Student: The target is toxin HigB-2 from Omnitrophica bacterium RIFCSPHIGHO2_02_FULL_51_18: MQFIETTVFTKLICELLSEKEYWGLQTALAGNPKAGDLIPGGRGLRKIRWRSGKKGKGKSGGIRVIYYCFSTERLYMIYAYEKSKQGDLTKHQLKVLSAYVVKGVL

The starting nanobody, numbered sequentially rather than by an antibody scheme, is: QVQLVEYGGGSVQAGGYLRLSCVASGSTAGINREGWYRQAPGKERELVASINNRGSADYADSVKGRFTISRDNAKNTVYLQMNSLKPEDTAVYYCAALTRGRINTLYWGQGTQVTVSS

Predicted starting complex, target first:
Amino acid sequence: MQFIETTVFTKLICELLSEKEYWGLQTALAGNPKAGDLIPGGRGLRKIRWRSGKKGKGKSGGIRVIYYCFSTERLYMIYAYEKSKQGDLTKHQLKVLSAYVVKGVL
Amino acid sequence: QVQLVEYGGGSVQAGGYLRLSCVASGSTAGINREGWYRQAPGKERELVASINNRGSADYADSVKGRFTISRDNAKNTVYLQMNSLKPEDTAVYYCAALTRGRINTLYWGQGTQVTVSS
């Protein structure tokens, strides 16, 4: 199973998850690549929820991970954000992130 | 590429012990974390133990105090010492390794059967 990260995802995931928490996400997606929900109008982008212990010392917070399941062996890790900062992607964000899928480029 | 081969599976009576080995070969310098997962019939694959490249280990609650993960860097081998085995530990045990690089790749071994009879 390959996890291909956008440059923005790499920066965000290091801020949002510990190495152990990201390992947990990666192994969960390896067991079920389509675990995340399809985003309406996202051209195949999926959103999965994950727990983070980094939000506020002593509290866990929710994050959302946006990814594309290219195949059962290749996932593109596109974006991540804290639930507390936004509930859903804006129409503009969705358009930008979907462009990665359309171009097939990271 | 990384290849993982598991050794040490078998049958044992409850209260017994086994030691599993996972030998990594190929482009092993990029391995960031290694671990053991298990899958019983009709169940999902679950984490047993993992160890990062700094030697920090993590365990599932069900195996804490009974299982120990360790690494021999000279042999590119990760071990799982399994003590006080219970019938509930019966599963196929898989070695996993994650490489970090331009692409992060998760590799799995073929699995080795562990059977604990009461």
């Amino acid at each position: 199973m390959q996890f291909i990260e956008t440059t923005v995802f790499t920066k965000l995931i290091c801020e949002l998850l510990s190495e152990k928490e990201y390992w947990g996400l990666q192994t969960a997606l390896a067991g079920n690549p389509k675990a995340g929900d399809l985003i309406p109008g996202g051209r195949g982008l999926r959103k999965i929820r994950w727990r983070s212990g980094k939000k506020g010392k002593g509290k866990s917070g929710g994050i959302r991970v946006i990814y594309y399941c290219f195949s059962t062996e290749r996932l593109y890790m596109i974006y991540a954000y804290e639930k507390s900062k936004q509930g859903d992607l804006t129409k503009h964000q969705l358009k930008v992130l979907s462009a990665y899928v359309v171009k097939g480029v990271l | 590429q990384v290849q993982l081969v598991e050794y040490g599976g078998g049958s044992v009576q409850a209260g017994g012990y086994l030691r599993l080995s996972c030998v990594a070969s190929g482009s092993t310098a990029g391995i960031n974390r290694e671990g053991w997962y298990r899958q019983a019939p009709g169940k999902e694959r679950e984490l047993v133990a993992s160890i990062n490249n700094r030697g920090s280990a993590d365990y599932a609650d069900s195996v804490k105090g009974r299982f120990t993960i360790s690494r021999d860097n000279a042999k590119n081998t990760v071990y799982l010492q399994m003590n006080s085995l219970k019938p509930e530990d019966t599963a196929v045990y898989y070695c996993a390794a994650l490489t970090r690089g331009r692409i992060n790749t998760l590799y799995w071994g073929q699995g080795t059967q562990v059977t604990v009879s009461s």

Tutor: Every structure and binding effect we discuss is a computed prediction, not a measurement.

Student: What does A96I+L98E do to the nanobody?

Tutor: It is predicted to bind worse, so the starting design remains the current lead. In CDR3, Ala96 grazes the target's Trp23, while Leu98 rests against Trp23 and Gln26. The mutant has no reliable pose, so its contacts are unknown. Extra bulk or a charge beside that aromatic ring could be responsible.

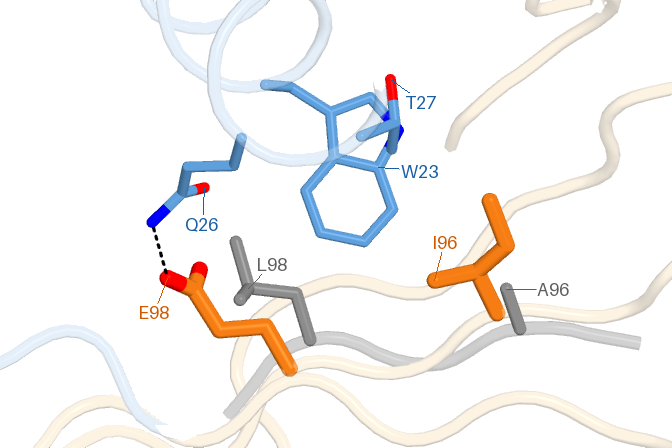
L98E and A96I near target Trp23, Gln26 and Thr27, with old side chains gray, new ones orange and target residues blue. Dashes in these pictures mark polar contacts in a single prediction; a bond that most other predictions lack is treated as absent in the text.

Student: How about A57L+N104S?

Tutor: This mutant is predicted to bind better and becomes the current lead. In CDR2, Leu57 brushes the target's Lys20, where alanine made no steady contact. In CDR3, Ser104 keeps asparagine's backbone hydrogen bond with target Phe3 but drops its bond to Glu5. The binder's Arg33 gains packing on target Glu19, while its Asp58 loses a salt bridge to Lys20. These mixed changes don't clearly explain the gain.

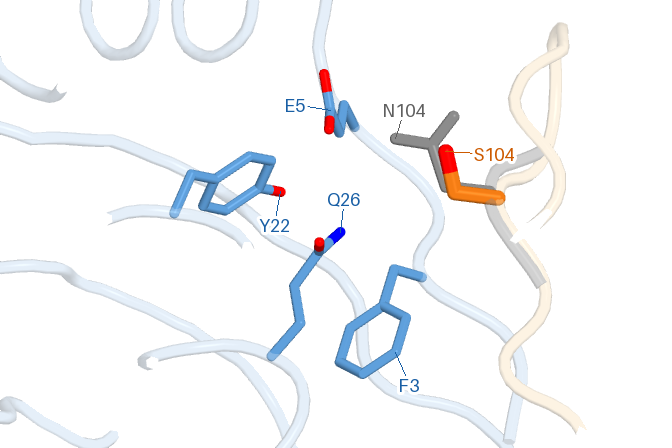
N104S with target Phe3, Glu5, Tyr22 and Gln26.

Student: And R33T+D58E on that background?

Tutor: Predicted binding is worse, so we drop both swaps. Arg33, in CDR1, lies against the target's Glu19 and Trp23 and forms a salt bridge with Glu19. Short, neutral threonine keeps only the Trp23 contact. Glu58 hardly reaches target Lys20, which aspartate packed against, and the binder's framework Tyr37 loses its hydrogen bond to Trp23. The missing charge pair is a plausible cause.

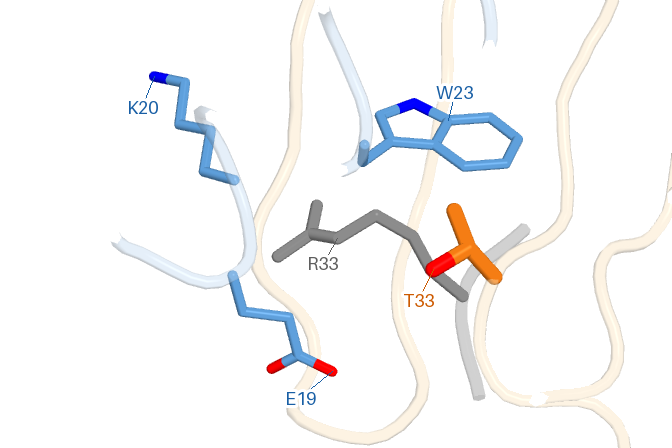
R33T with target Glu19, Lys20 and Trp23.

Student: What happens with N52D+L98Y?

Tutor: The current lead stays, as this is predicted to bind worse. Tyr98 keeps leucine's packing and adds a hydrogen bond to target Gln26, while the binder's Arg100 picks up target Tyr22. But CDR2's Asn52 had hydrogen-bonded to target Glu19, and aspartate makes no steady contact, perhaps because the like charges repel. The binder's Arg33 also loses Glu19, and its Tyr37 loses the bond to Trp23.

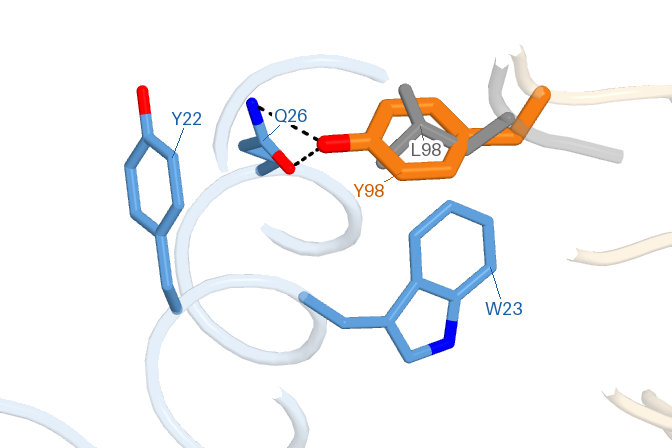
L98Y with target Tyr22, Trp23 and Gln26.

Student: What about L57D+L106V?

Tutor: Predicted binding is about the same, and neither swap is kept. Asp57 gives up leucine's faint touch on target Lys20. In CDR3, Val106 retains the backbone hydrogen bond with target Met1 and the packing on Thr27, trading Trp23 for Phe3, Gln26 and Ala30. The binder's Trp108 also meets Thr27. The backbone bond needs no particular side chain, which may help explain the tolerance.

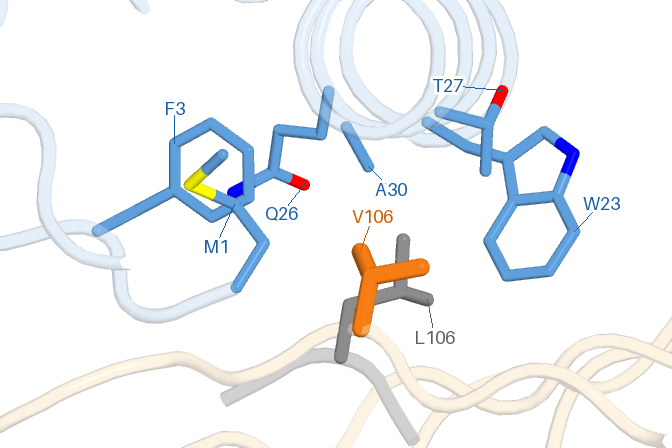
L106V with target Met1, Phe3, Trp23, Gln26, Thr27 and Ala30.

Student: How does R33E+G35S fare?

Tutor: It is predicted to bind far worse and is discarded. No trustworthy pose emerges, so I can only reason from the current lead. Glutamate at 33 would face the target's Glu19 with a like charge in place of a salt bridge. Serine adds a side chain in CDR1 where Gly35 just skims target Trp23, and might crowd it.

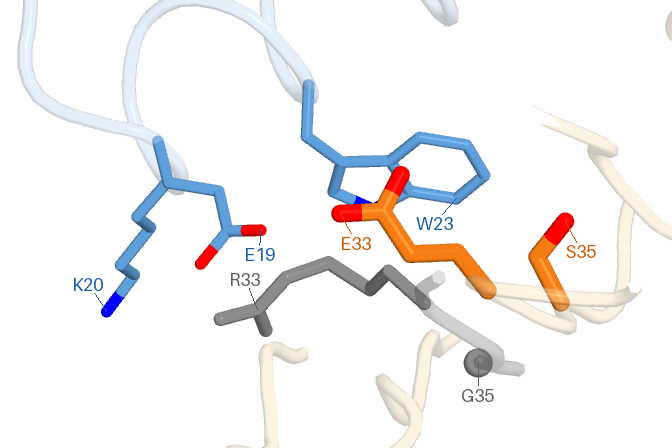
R33E and G35S with target Glu19, Lys20 and Trp23.

Student: And R33N+D58N?

Tutor: Far worse binding is predicted, leaving the current lead in place. Asn33 touches the target's Trp23 but loses arginine's hold on Glu19. Asn58 packs against target Lys20 as aspartate did, and the binder's Leu98 slips off target Gln26. Asparagine is polar, but probably lacks the reach and charge wanted at 33.

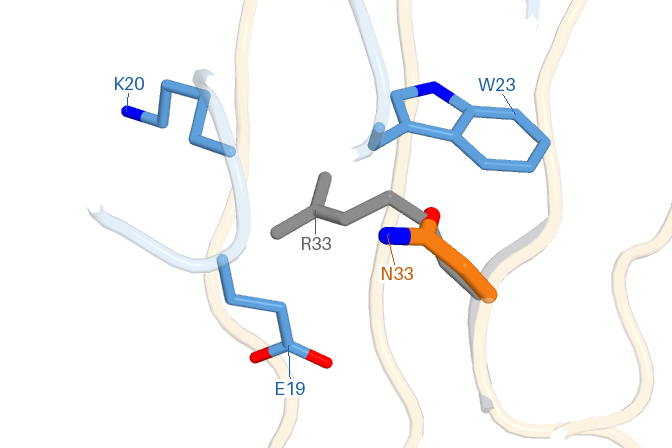
R33N with target Glu19, Lys20 and Trp23.

Student: What comes of N32Y+S104N?

Tutor: The mutant is predicted to bind worse, so Asn32 and Ser104 stay. In CDR1, Tyr32 leans on the target's Glu19 where asparagine hydrogen-bonded to it. Asn104 keeps the backbone bond with target Phe3 and restores the bond to Glu5. Regaining that bond doesn't rescue the pair, possibly because polar contact with Glu19 matters more.

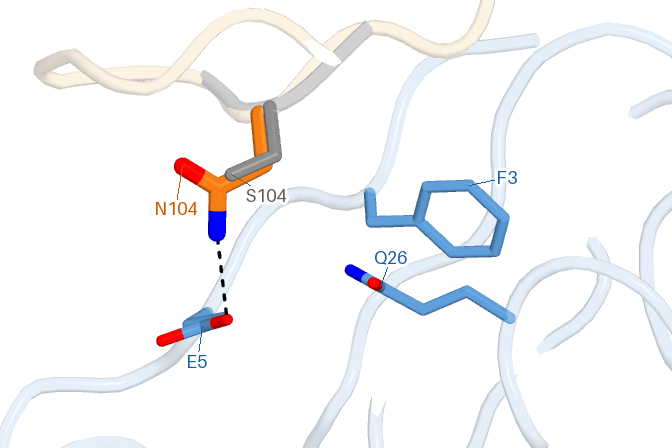
S104N with target Phe3, Glu5 and Gln26.

Student: What about R33S+L57A?

Tutor: That pair is predicted to bind far worse and isn't carried forward. Ser33 retains only target Trp23, losing the packing and salt bridge with Glu19. Ala57 gives up a light touch on target Lys20, while the binder's Trp108 gains target Thr27. Losing that touch was tolerated in L57D+L106V, so I suspect the missing arginine.

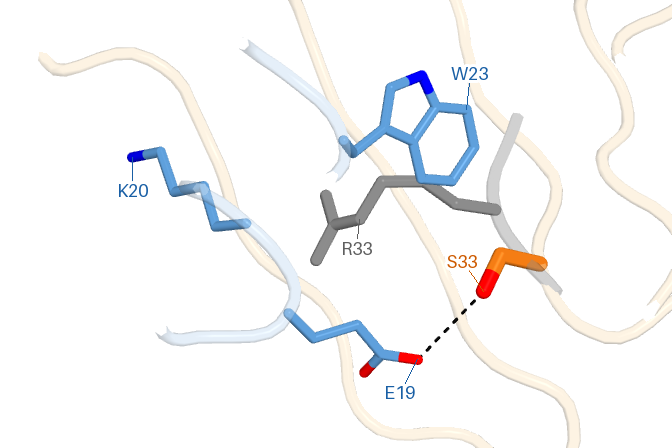
R33S with target Glu19, Lys20 and Trp23.

Student: How does E34M+T105R do?

Tutor: Predicted binding is better, making this the current lead. Met34, in CDR1, only grazes target Trp23, as glutamate did. In CDR3, Thr105 skimmed the target's Met1 and Gln2, whereas Arg105 packs against Gln2. The binder's Leu98 now reaches target Phe3, and its Arg102 hydrogen-bonds to the backbone of target Glu5. CDR3 seems better seated along the target's N-terminal strand, though neither swap can be credited alone.

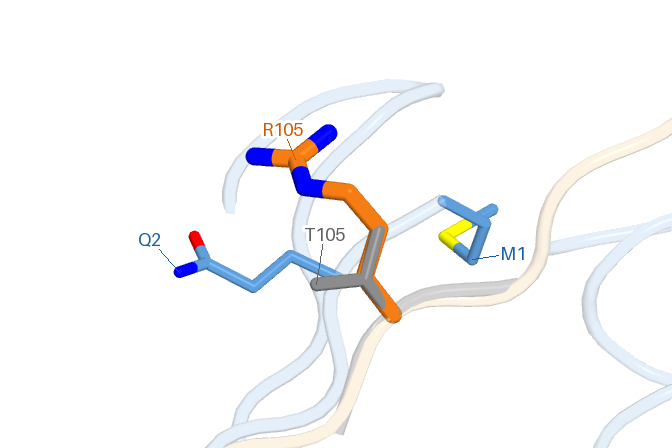
T105R with target Met1 and Gln2.

Student: And D58Q+R100K?

Tutor: It is predicted to bind better, and takes over as the current lead. Gln58 rests against the target's Lys20 just as aspartate did. At CDR3 position 100, neither arginine nor lysine makes steady contact with the target. The contacts don't explain this gain.

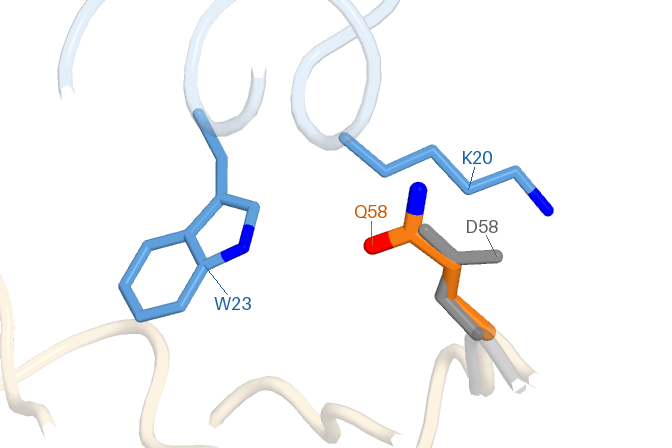
D58Q with target Lys20 and Trp23.

Student: What does R33L+S50E give?

Tutor: A design predicted to bind far worse, which we set aside. Arg33 now spans the target's Glu19, Lys20 and Trp23, but leucine holds only Trp23. In CDR2, Glu50 keeps serine's packing on Trp23, adds a hydrogen bond to it and reaches Lys20. Those additions apparently can't offset the lost salt bridge, and the new acid may carry its own cost.

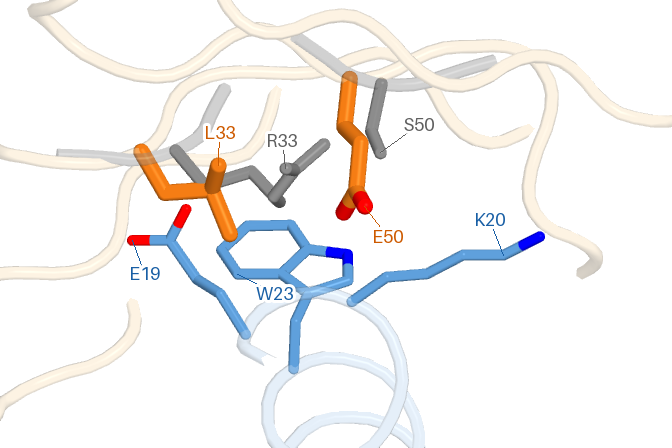
R33L and S50E with target Glu19, Lys20 and Trp23.

Student: What about L98G+R105M?

Tutor: The prediction is far worse binding, so the current lead stands. Leu98 fits against the target's Phe3, Trp23 and Gln26, while glycine scarcely meets Trp23. Met105 keeps arginine's contact with target Gln2 and adds Met1. Elsewhere the binder's Arg33 loses packing on target Glu19, and its Ser50 leaves Trp23. Removing leucine probably leaves a gap between the target's strand and helix.

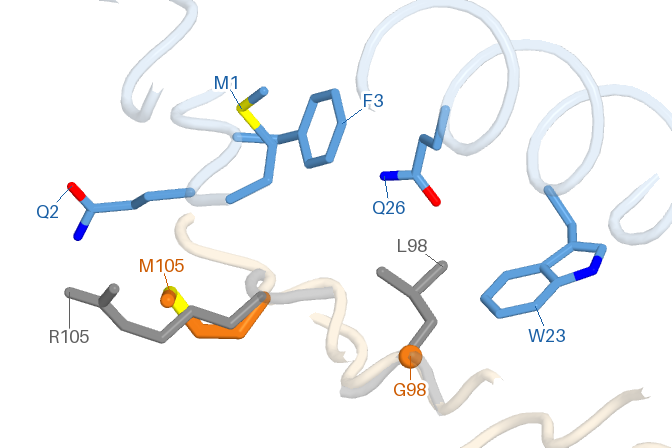
L98G and R105M with target Met1, Gln2, Phe3, Trp23 and Gln26.

Student: How does R33K+M34W turn out?

Tutor: It is predicted to bind far worse, and both swaps are dropped. Lys33 still lies against the target's Glu19 and Trp23, but loses the salt bridge and the Lys20 contact. Trp34 grazes Trp23 as methionine did, and the binder's Ser104 loses a hydrogen bond it now makes to target Gln26. Positive charge alone may not replace arginine's broad guanidinium group, although the bulky tryptophan could contribute.

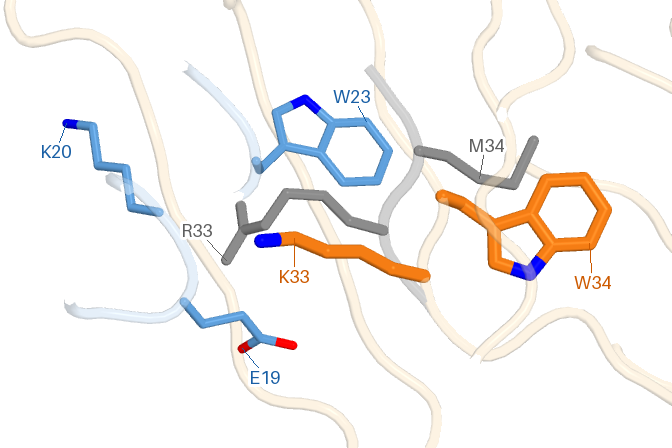
R33K and M34W with target Glu19, Lys20 and Trp23.

Student: And N52F+L98I?

Tutor: We keep the current lead, because predicted binding is far worse. Ile98 touches the same target residues as leucine. Phe52 spreads over target Glu19, Lys20 and Trp23 but cannot make asparagine's hydrogen bond to Glu19, and the binder's Asn32 loses its own bond there too. Stripping polar partners from that carboxylate is a likely cost, though isoleucine's shape may also matter.

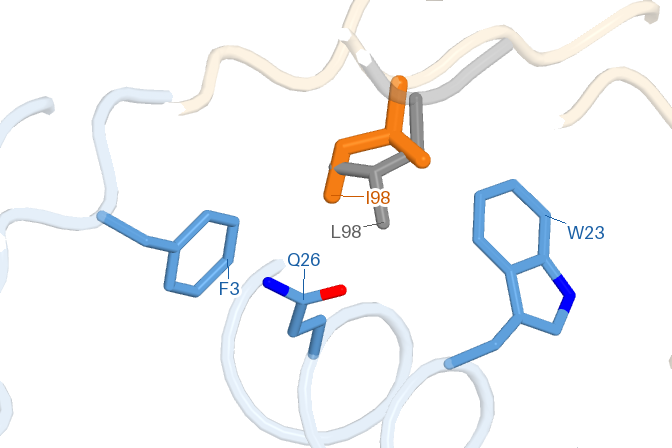
L98I with target Phe3, Trp23 and Gln26.

Student: What happens with L57I+R102G?

Tutor: This mutant is predicted to bind far worse and isn't kept. Ile57 preserves the backbone hydrogen bond that Leu57 now makes to target Lys20. Arg102 had packed on target Glu5 and bonded to its backbone, whereas glycine makes no steady contact. The binder's Ser104 also loses its bond to target Gln26. Flexible glycine may let CDR3 peel away from the strand.

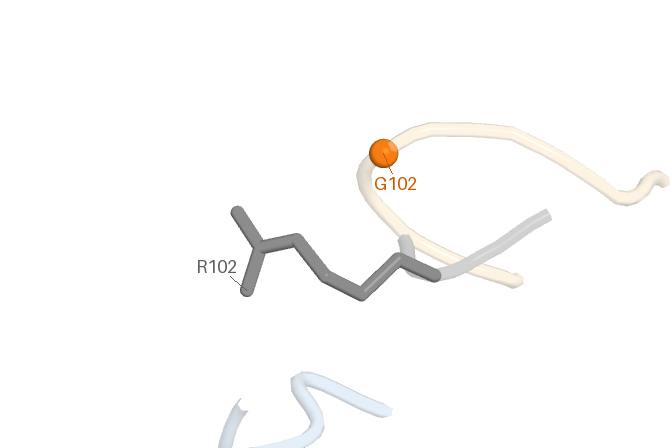
R102G, with the old binder laid onto the new pose and no target residue close enough to be drawn.

Student: How about R33I+S104A?

Tutor: Far worse predicted binding rules it out. Ile33 keeps the target's Trp23 but loses Lys20 and Glu19, salt bridge included. Ala104 maintains the backbone bond with target Phe3, yet without serine's hydroxyl it loses the bond to Gln26. The binder's Ile103 also comes off target Gln2. Each swap removes a polar contact, so both may contribute.

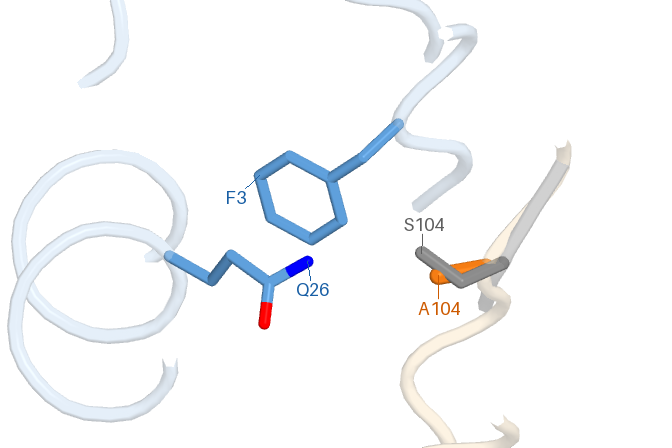
S104A with target Phe3 and Gln26.

Student: What does N32F+S104L do?

Tutor: It is predicted to bind far worse, and the current lead is unchanged. Its pose is too uncertain to read contacts from. Phenylalanine can't reproduce Asn32's hydrogen bond to target Glu19, nor leucine Ser104's bond to target Gln26. The larger leucine might also disturb the backbone pairing with target Phe3.

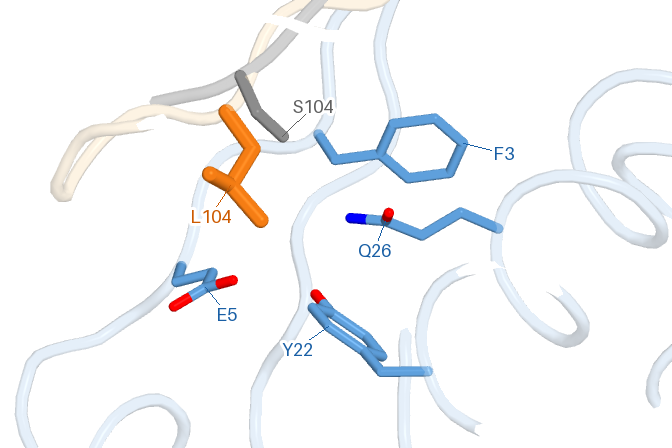
S104L with target Phe3, Glu5, Tyr22 and Gln26.

Student: And L57I+Q58Y?

Tutor: Predicted binding is far worse, so neither swap stays. Tyr58 packs on the target's Lys20 as glutamine did, but Ile57 loses leucine's backbone bond to it, and the binder's Arg33 loses packing on target Glu19. Isoleucine kept that bond in L57I+R102G, so the tyrosine may be shifting the loop. These changes only partly explain so large a drop.

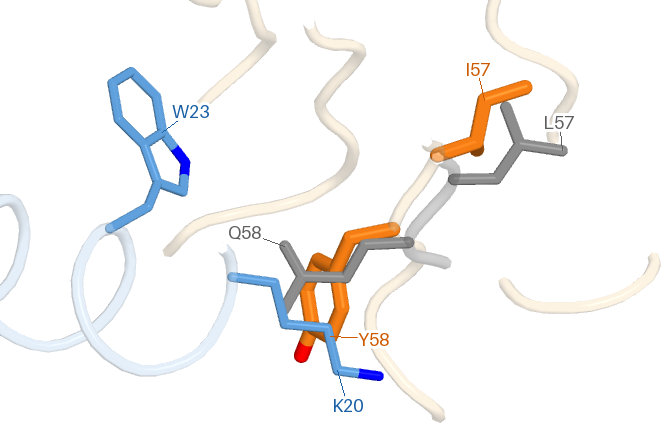
Q58Y and L57I with target Lys20 and Trp23.

Student: Which design comes out best overall?

Tutor: The one carrying E34M+A57L+D58Q+R100K+N104S+T105R. It is predicted to bind far better than the start, with a confidently modelled interface. Its sequence is: QVQLVEYGGGSVQAGGYLRLSCVASGSTAGINRMGWYRQAPGKERELVASINNRGSLQYADSVKGRFTISRDNAKNTVYLQMNSLKPEDTAVYYCAALTKGRISRLYWGQGTQVTVSS

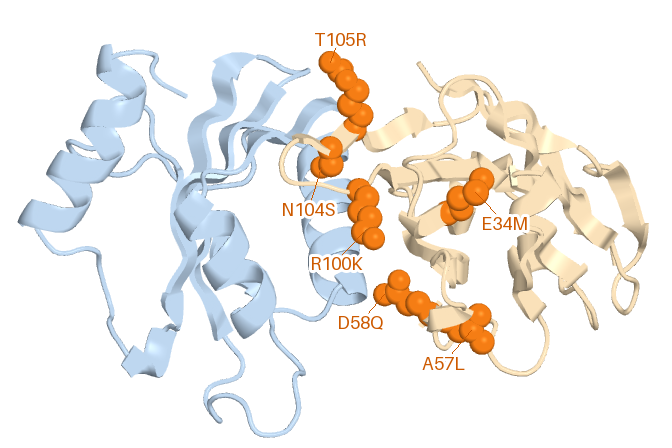
The whole final complex, with the target pale blue, the binder pale orange and side chains that differ from the start shown as orange spheres.

Student: So what does this target want from a binder?

Tutor: Swaps came in pairs, so single preferences are inferences. On the target's helix, the predictions favor surrounding Glu19 with the binder's Arg33 for a salt bridge, and Asn32 and Asn52 for hydrogen bonds. Every mutant replacing Arg33, even with lysine, is predicted to bind worse. Target Trp23 is cradled by the binder's Arg33, Tyr37, Ser50, Ala96, Leu98 and Leu106, with Tyr37 hydrogen-bonding to both Trp23 and Thr27. Leucine is favored at 98, where it also reaches target Phe3 and Gln26. The binder's Leu57 and Gln58 meet target Lys20, where a salt bridge appears dispensable.

Along the target's strand, the predictions favor backbone pairing of the binder's Arg102, Ser104 and Leu106 with Glu5, Phe3 and Met1, respectively. The binder's Ile103 and Arg105 add packing, and a small polar serine at 104 can also bond to target Gln26. Position 106 seems to tolerate valine.

They disfavor acids or aromatic rings in place of Glu19's polar partners, glycine at binder positions 98 or 102, and nonpolar side chains at 104. Extra contacts elsewhere don't appear to make up for losing the hold on target Glu19.